Designing a minibinder against an alpha/beta hydrolase from Muribaculaceae

An arginine stands out at this site on a Muribaculaceae alpha/beta hydrolase, a long, positively charged side chain on a helix otherwise faced with small alanine and valine residues. The binder is a 90-residue miniprotein that lays its strands across this helix and the surface beside it. All structures and effects on binding described here come from computer modelling, and none has been measured.

Target sequence: MADGYIESRMADHIASGSARRTAAPMGIRKGVAAALNALSLVSVTTFAQGRVVDVQSPSMRVFVPSKPSGMALVACPGGGYSKVAADHEGYDWAPFFNSLGVTYAVLDYTLPDGDRSRPLTDVADAFRVLADNAEEWHVDISRTGIMGFSAGGHLASIMANAAVPECRPAFQILFYPVVSLMPEITHPGTAAQFLGDADSPELRARYSSELQASPSTPPALLLLSADDKVVDPLNSINYFLAMRRHGVDASLHIYPSGGHGWGYRRDQMASHNAVMVELAAWIRKRQEKL

Starting binder sequence: DDDDEVAVRLLDDNTAEIRFRDNEVVIDLGRLEQTVRLEDDDEPYIILAFRVPETGELFIFVYDENNRMVASLIVSLEDLKARRFVRAED

Predicted starting complex, target first:
């Protein structure tokens, strides 16, 4: 029996226009390039001065770059399904993705609180809102991916495999994700919050993306630390192996240290530069492929 | 309205100069990745410069003292080797 609790949400709440705009993304500036002794024509690319749009249903913030590539990304922050860690696993990434021309949406998804359909529905609604605003935000929904951190990685990977009509991510980017709900390797708190009272071996398997991967699973980038004591690296390793078995284009990067939950925190993660380099390269290759 | 802009120019076949605000940093284009710290007592910055062989591009990311990205530049190495200055702009 399929899980039938995913429902579309109406776009009417978005059209209300009641969302307050927030301050521009951190650190975005334009400058007048003045080279006192410059002898050659200079042409440069800077941080785009984009728009920030607050969507109320689902609750999300959209960062639209001034030079859109057409690619978009929905980010699902972590927090064990008990909170949404939207700063270092969300908003702090906006200048990076906007600099690559990616329209970047941070989803403040509804926590399950006994109803696992809530975050699932919010992801589907986020994709629908991007599709509904594609012309204005310069989004190609067929080039829209999903990203997730920790428990948000579980949410992202589940929706990447679900293939619901309104949410078909073109790719997935997963940071130290929970993937499996199987007892041997799961993060117990994430599994408990997601399943609530409906915990069963059948539901654990249904919501374990390493067991749901298929030839239709979208391309994946997995980034994690070997010393993660919170989420077992086997979550990513087993998902990578499952995807490879199905012929899915997947890339797995395990860094020596950093622990869990480093997100955009350069000072927590010694390999931060390597993560940025790999992520930028992976995205640019896909932008040229797509 | 004092938007920061990062720019790059080729100094010779293997070196480039990165400009950010009132500072200049020389990088080695032979390296795939390098990090350069701007030693400005008032506003220290970290510059990450790296090449992506698959696309032929040079990436320059500038981070402030709070580890936030404040400027970026993506430029084709082919364009840079044609001896054009490249800077961030609208």
């Amino acid at each position: 029996m399929a899980d039938g609790y995913i429902e579309s949400r109406m776009a009417d709440h978005i059209a209300s226009g009641s969302a307050r705009r927030t301050a521009a993304p951190m650190g975005i500036r334009k400058g007048v390039a003045a080279a006192l002794n410059a002898l050659s024509l200079v042409s440069v690319t800077t941080f785009a001065q984009g728009r920030v749009v607050d969507v109320q249903s689902p609750s999300m913030r959209v960062f639209v770059p001034s030079k859109p590539s057409g690619m978009a990304l929905v980010a699902c922050p972590g927090g064990g399904y008990s909170k949404v860690a939207a700063d270092h696993e969300g908003y702090d990434w906006a200048p990076f993705f906007n600099s690559l021309g990616v329209t970047y949406a941070v989803l403040d998804y509804t926590l399950p609180d006994g109803d696992r359909s809530r975050p699932l529905t919010d992801v589907a609604d986020a994709f629908r809102v991007l599709a509904d605003n594609a012309e204005e935000w310069h989004v190609d929904i067929s080039r829209t991916g999903i990203m997730g951190f920790s428990a948000g990685g579980h949410l992202a990977s589940i929706m990447a495999n679900a293939a619901v009509p309104e949410c078909r991510p073109a790719f997935q980017i997963l940071f130290y994700p929970v993937v499996s709900l199987m007892p041997e390797i799961t993060h117990p708190g994430t599994a408990a919050q997601f399943l609530g009272d409906a915990d069963s071996p059948e539901l654990r398997a249904r919501y374990s993306s390493e067991l749901q991967a298929s030839p239709s699973t979208p391309p994946a980038l997995l980034l994690l630390s070997a010393d993660d004591k919170v989420v077992d690296p086997l979550n990513s390793i087993n998902y990578f192996l499952a995807m490879r078995r199905h012929g899915v284009d997947a890339s797995l990067h395990i860094y020596p240290s950093g622990g869990h939950g480093w997100g955009y925190r350069r000072d927590q993660m010694a390999s931060h530069n390597a993560v940025m380099v790999e992520l930028a390269a992976w995205i640019r290759k896909r932008q040229e492929k797509l | 309205d004092d938007d920061d802009e990062v720019a790059v120019r080729l100094l010779d076949d293997n070196t480039a100069e990165i400009r950010f605000r009132d500072n200049e940093v020389v990088i080695d284009l032979g390296r795939l990745e390098q990090t350069v710290r701007l030693e400005d007592d008032d506003e220290p910055y970290i510059i990450l410069a790296f090449r992506v062989p698959e696309t032929g591009e040079l990436f320059i990311f500038v981070y402030d003292e709070n580890n936030r990205m404040v400027a970026s530049l993506i430029v084709s190495l082919e364009d840079l080797k044609a001896r054009r200055f490249v800077r961030a702009e609208d």

That arginine is the target's R284. Each variant below carries one or two swaps in the binder and is compared with the working design, the best one so far, which at first is the starting sequence.

1. What happens with T35S/R87L? The binder's T35, on strand 4, hydrogen-bonds to the target's N273, while its loop residue R87 has no lasting contact. Prediction: binding is essentially unchanged, and the starting design stays. The binder adopts a different pose, in which S35 only grazes N273 and L87 rests against the target's L39. A lost hydrogen bond and a new hydrophobic contact may offset each other, but the two swaps cannot be judged separately.

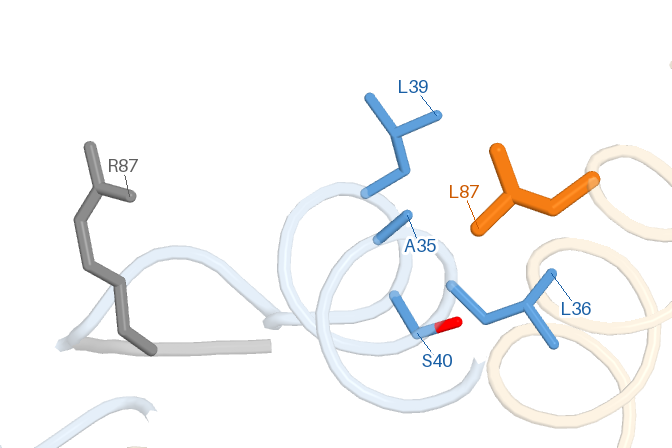
R87L near the target's L36 and L39, with the old binder laid onto the new pose; in the close-ups, the old side chain is gray, the new one orange and the target's residues blue. In every panel, a dashed line is a polar contact in that particular model; some don't hold up in repeat predictions, and the text doesn't count them.

2. How does E54D fare? E54 sits in a binder loop and lies against the target's K285. Prediction: binding is reduced, and the swap is dropped. The model cannot place this variant reliably. Aspartate keeps the negative charge but is one carbon shorter, so it may be less able to reach along the lysine.

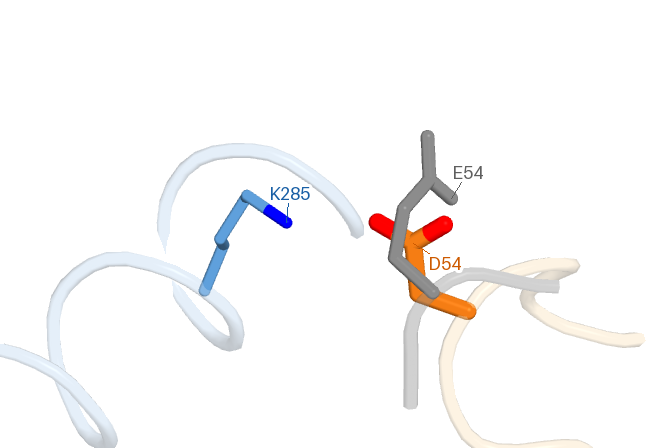
E54D beside the target's K285.

3. What about F59E/A71M? F59, on binder strand 6, presses against the target's A280 and R284, and A71, on strand 7, brushes the target's F47. Prediction: binding is greatly reduced, so neither swap is kept. No dependable pose emerges. A glutamate near an arginine may look attractive, but it replaces a broad nonpolar ring with a charge that is costly to bury. That is a plausible cause, although the bulkier methionine could also contribute.

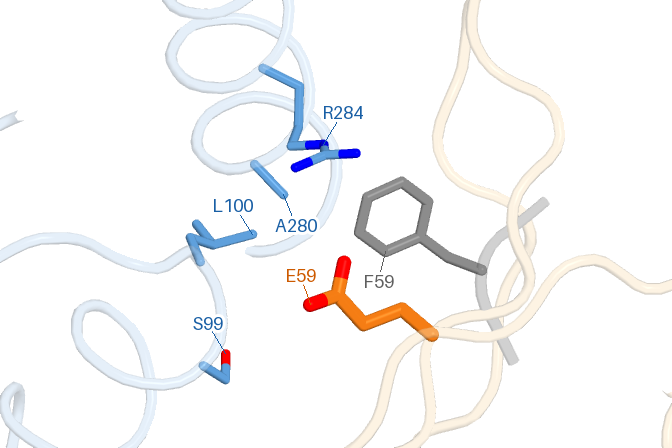
F59E with the target's L100, A280 and R284.

4. Where does L48Y lead? The binder's L48, on strand 5, rests against the target's N273. Prediction: this variant shows reduced binding and is set aside. Its placement on the target is uncertain. Tyrosine could in principle hydrogen-bond to asparagine, but its long, rigid ring may not fit the space that leucine occupies beside the helix.

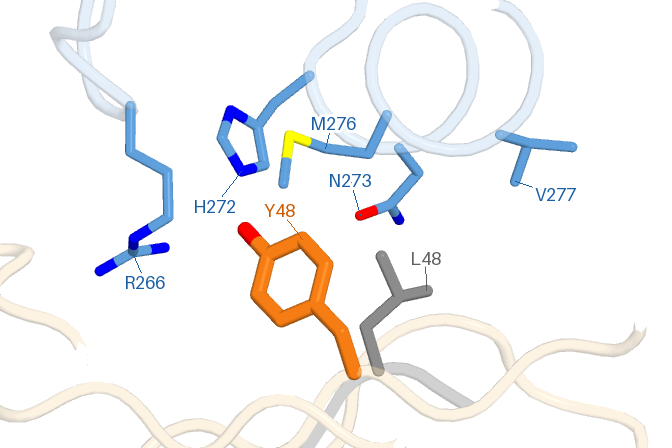
L48Y near the target's H272, N273 and M276.

5. What does E57A do? E57, on binder strand 6, forms a salt bridge with the target's R284, but also lies near the like charge of the target's E288. Prediction: binding is sharply reduced, and E57 stays. The model finds no convincing arrangement for the pair. Alanine removes both the attraction and the repulsion, and the result suggests that the salt bridge is worth more than the nearby negative charge costs.

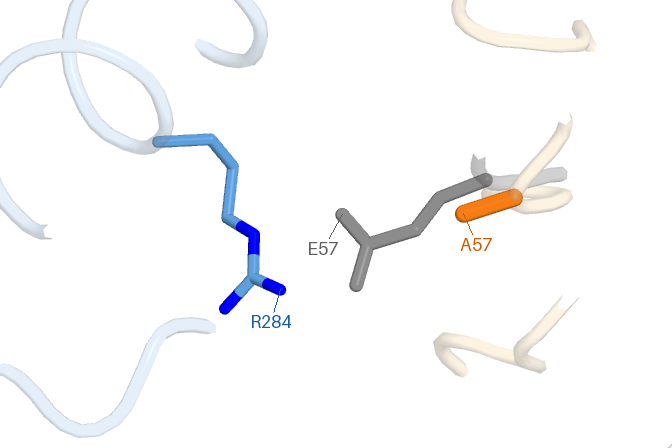
E57A beside the target's R284.

6. And E57V? This swap replaces the same binder glutamate, the partner of the target's R284, with a branched hydrophobic residue. Prediction: binding is reduced, though less severely than with alanine, and the swap is discarded. The pose is again unreliable. Valine suits strands and offers more surface than alanine, which may soften the loss, but neither can pair with arginine's charge.

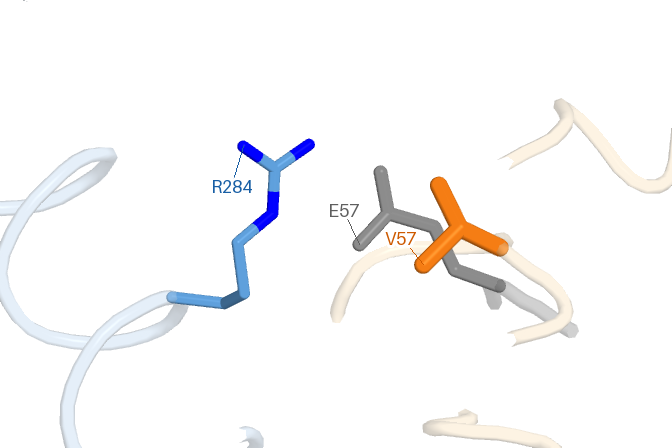
E57V and the target's R284, with the variant laid onto the earlier design's pose.

7. How does the interface respond to F50I? F50, on binder strand 5, covers the target's V277 and A280. Prediction: the swap leaves binding much reduced and is not adopted. The variant cannot be positioned with confidence. Isoleucine is hydrophobic too, so shape and size are the likely issue: small target side chains leave room that a phenyl ring can fill and a shorter, branched group may not.

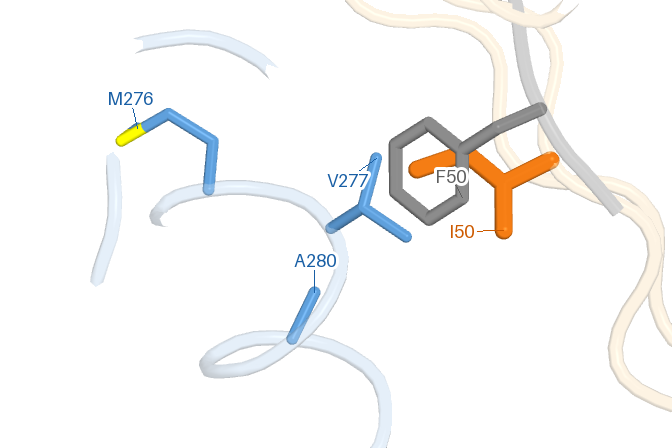
F50I by the target's M276, V277 and A280, with the variant laid onto the earlier design's pose.

8. What comes of R68P/S72L? The binder's loop residue R68 makes no persistent contact, and its S72, on strand 7, lightly touches the target's T45, F47 and S99. Prediction: reduced binding, so both swaps are left behind. There is no trustworthy pose to inspect. Proline may constrain the loop awkwardly, or leucine may crowd a spot where serine fits, and this variant cannot tell those possibilities apart.

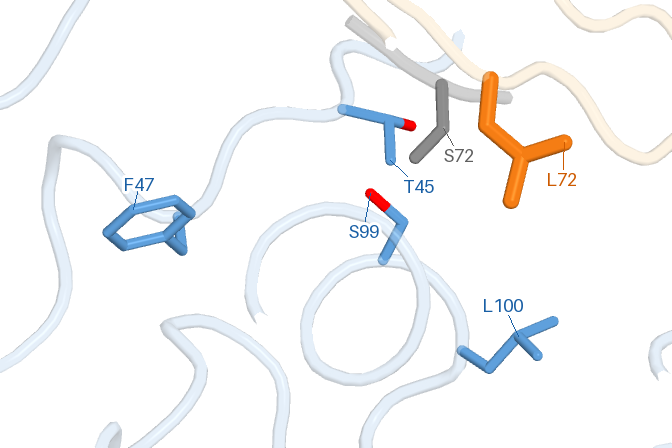
S72L among the target's T45, F47, S99 and L100.

9. What is the effect of D3Q? D3 lies in the loop at the binder's N-terminus and has no regular partner on the target. Prediction: binding is reduced, and D3 remains. The binder settles into a different pose, where Q3 hydrogen-bonds to the target's Q49. That contact does not explain the decline, but it shows that a new hydrogen bond need not mean a better interface overall.

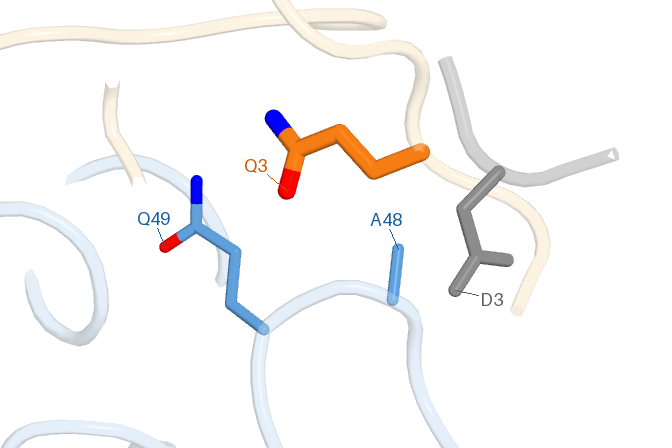
D3Q near the target's A48 and Q49, with the old binder laid onto the new pose.

10. What if the swaps are E54D/V70A? The binder's E54 lies against the target's K285, and its V70, on strand 7, skims the target's F47. Prediction: the pair gives reduced binding, and the starting design still stands. The pose is unresolved. E54D alone already lowers predicted binding, so the most to be said for V70A is that it does not rescue it.

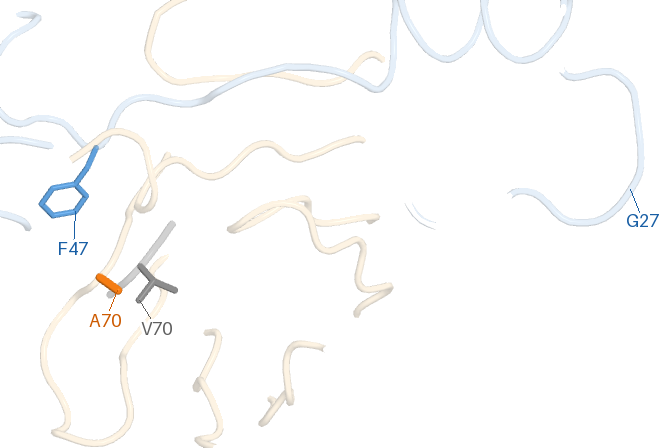
V70A with the target's G27 and F47.

11. How about I46E? I46, on binder strand 5, makes only glancing contact with the target's R266. Prediction: binding is improved, and this variant becomes the working design. The pose shifts, and E46 forms a salt bridge with R266. The gain probably comes from replacing a little-used hydrophobic side chain with one that complements the neighboring charge.

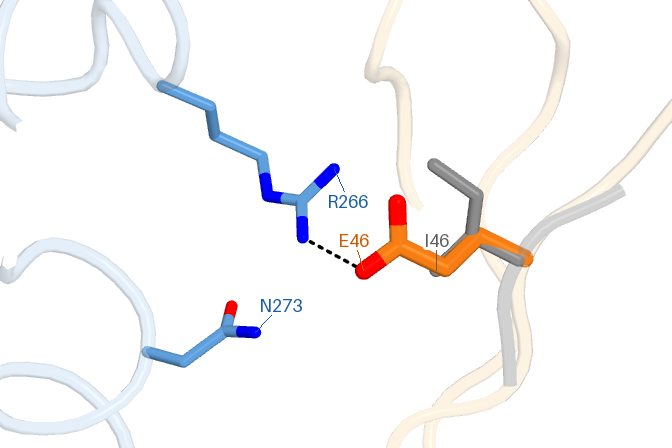
I46E with the target's R266 and N273, with the old binder laid onto the new pose.

12. What follows from M69I? In the working design, the binder's loop residue M69 nestles against the target's P95 and F96. Prediction: improved binding, and M69I is carried forward alongside I46E. I69 keeps both partners, while a shift in pose adds hydrogen bonds from the binder's E33 to the target's N273 and from the binder's Y63 to the target's H272. The more compact, less flexible isoleucine may let the binder seat better, with the benefit appearing elsewhere in the interface.

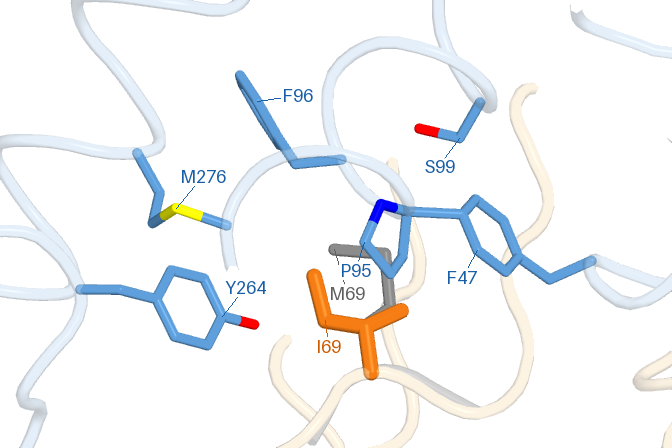
M69I among the target's F47, P95, F96 and Y264.

13. How does F59M turn out? The binder's F59 now lies against the target's L100, A280 and R284. Prediction: binding is reduced, so phenylalanine is retained. In a different pose, M59 reaches only L100. Methionine preserves the nonpolar character, but apparently cannot span the neighboring helices as the flat ring does. This also fits the earlier loss with F59E/A71M.

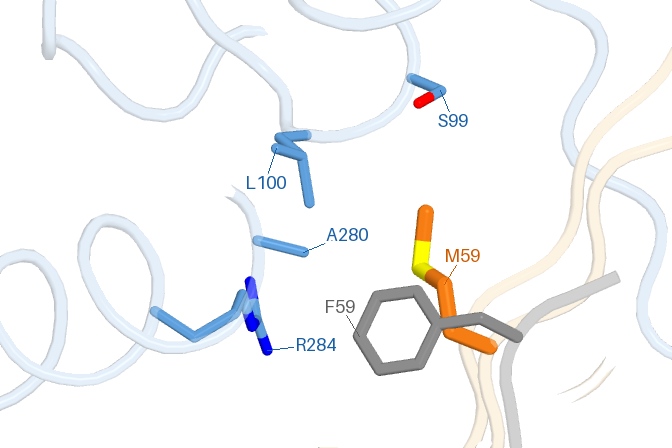
F59M with the target's L100, A280 and R284.

14. What does E5T/V52L bring? The binder's E5, in the N-terminal loop, contacts the target's V44, and its V52, on strand 5, contacts the target's A281. Prediction: binding is improved, and both swaps join the working design. T5 stays against V44, while L52 reaches A280, A281 and R284. As the pose shifts, the binder's F50 and F61 meet the target's M276, and I69 gains a backbone hydrogen bond to the target's Y264, although F59 loses touch with R284. Leucine's longer reach may help, as may an uncharged threonine beside valine, but neither swap is tested alone.

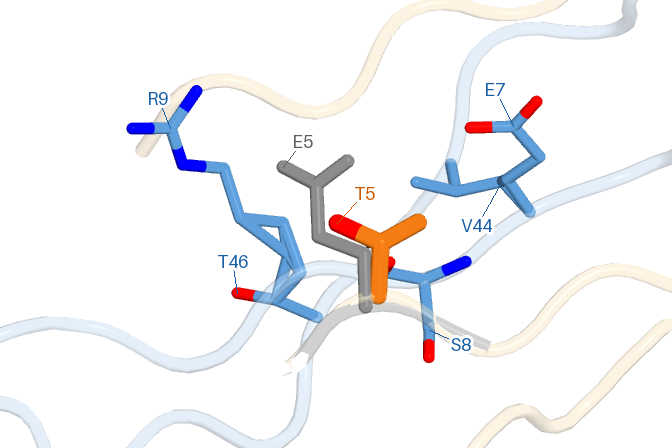
E5T near the target's E7, S8 and V44, with the old binder laid onto the new pose.

15. What happens with L73A? L73, on binder strand 7, lies along the target's I6, E7 and S8. Prediction: binding is about the same, and the working design is kept. The pose shifts, A73 merely brushes the target's T45, and the binder's T5 parts from the target's V44. Losing these contacts costs surprisingly little, which suggests that this edge of the interface is forgiving.

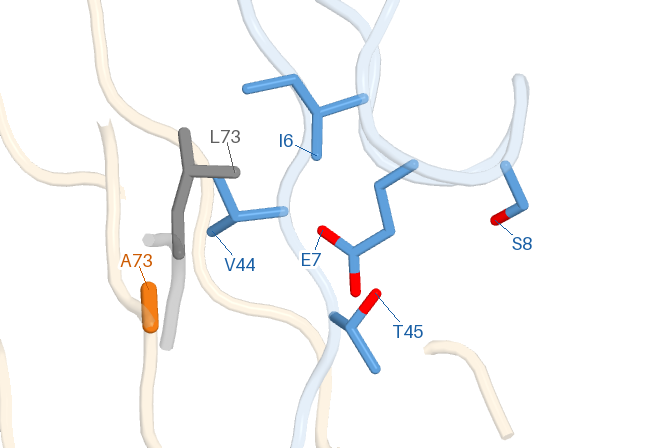
L73A with the target's I6, E7, S8 and T45.

16. What does D4N do? D4, in the binder's N-terminal loop, has no sustained contact with the target. Prediction: binding is effectively unchanged, so the swap is not taken up. With a shift in pose, N4 grazes the target's F47, and the binder's T5 again leaves the target's V44. Neither the charge at position 4 nor that neighboring contact appears to matter much.

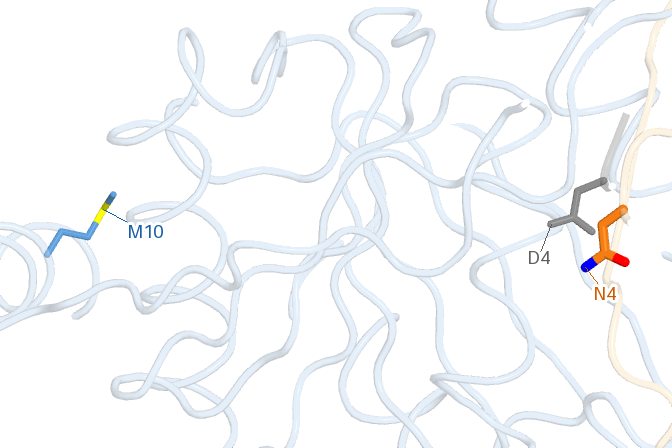
D4N with the target's M10.

The best design overall carries E5T/I46E/V52L/M69I. Its predicted binding is greatly improved over the start, and its interface is modelled with confidence.

Final binder sequence: DDDDTVAVRLLDDNTAEIRFRDNEVVIDLGRLEQTVRLEDDDEPYEILAFRLPETGELFIFVYDENNRIVASLIVSLEDLKARRFVRAED

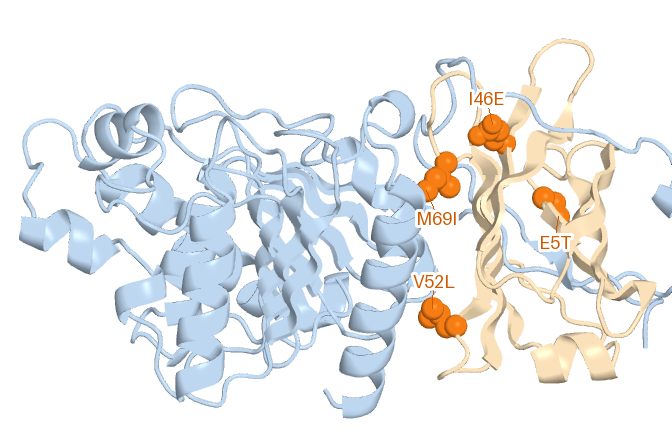
The whole final complex, with the target pale blue, the binder pale orange and the side chains that differ from the start shown as orange spheres.

What does this target want from a binder? The predictions favor a hydrophobic strand surface flanked by acidic side chains. The binder's F50 and F59 are best kept aromatic, covering the target's M276, V277, A280 and L100. Beside them, the favored design has leucines at 48 and 52, F61 against the target's F96 and M276, and a compact isoleucine at 69 among the target's F47, P95, F96 and Y264. Glutamates at binder positions 46 and 57 pair with the target's R266 and R284, and glutamate is preferred to aspartate at 54.

Polar contacts complete the modelled site. The binder's E33 and T35 hydrogen-bond to the target's N273, and its Y63 to the target's H272. Binder strand 1 also pairs with the target's I6 and S8 through the backbone, although no swap tests this directly.

The predictions argue against removing the charge at binder position 57, trading the rings at 50 or 59 for non-aromatic side chains, enlarging L48 to tyrosine or replacing D3 with glutamine. Positions 4 and 73 appear more tolerant, at least of the swaps tried.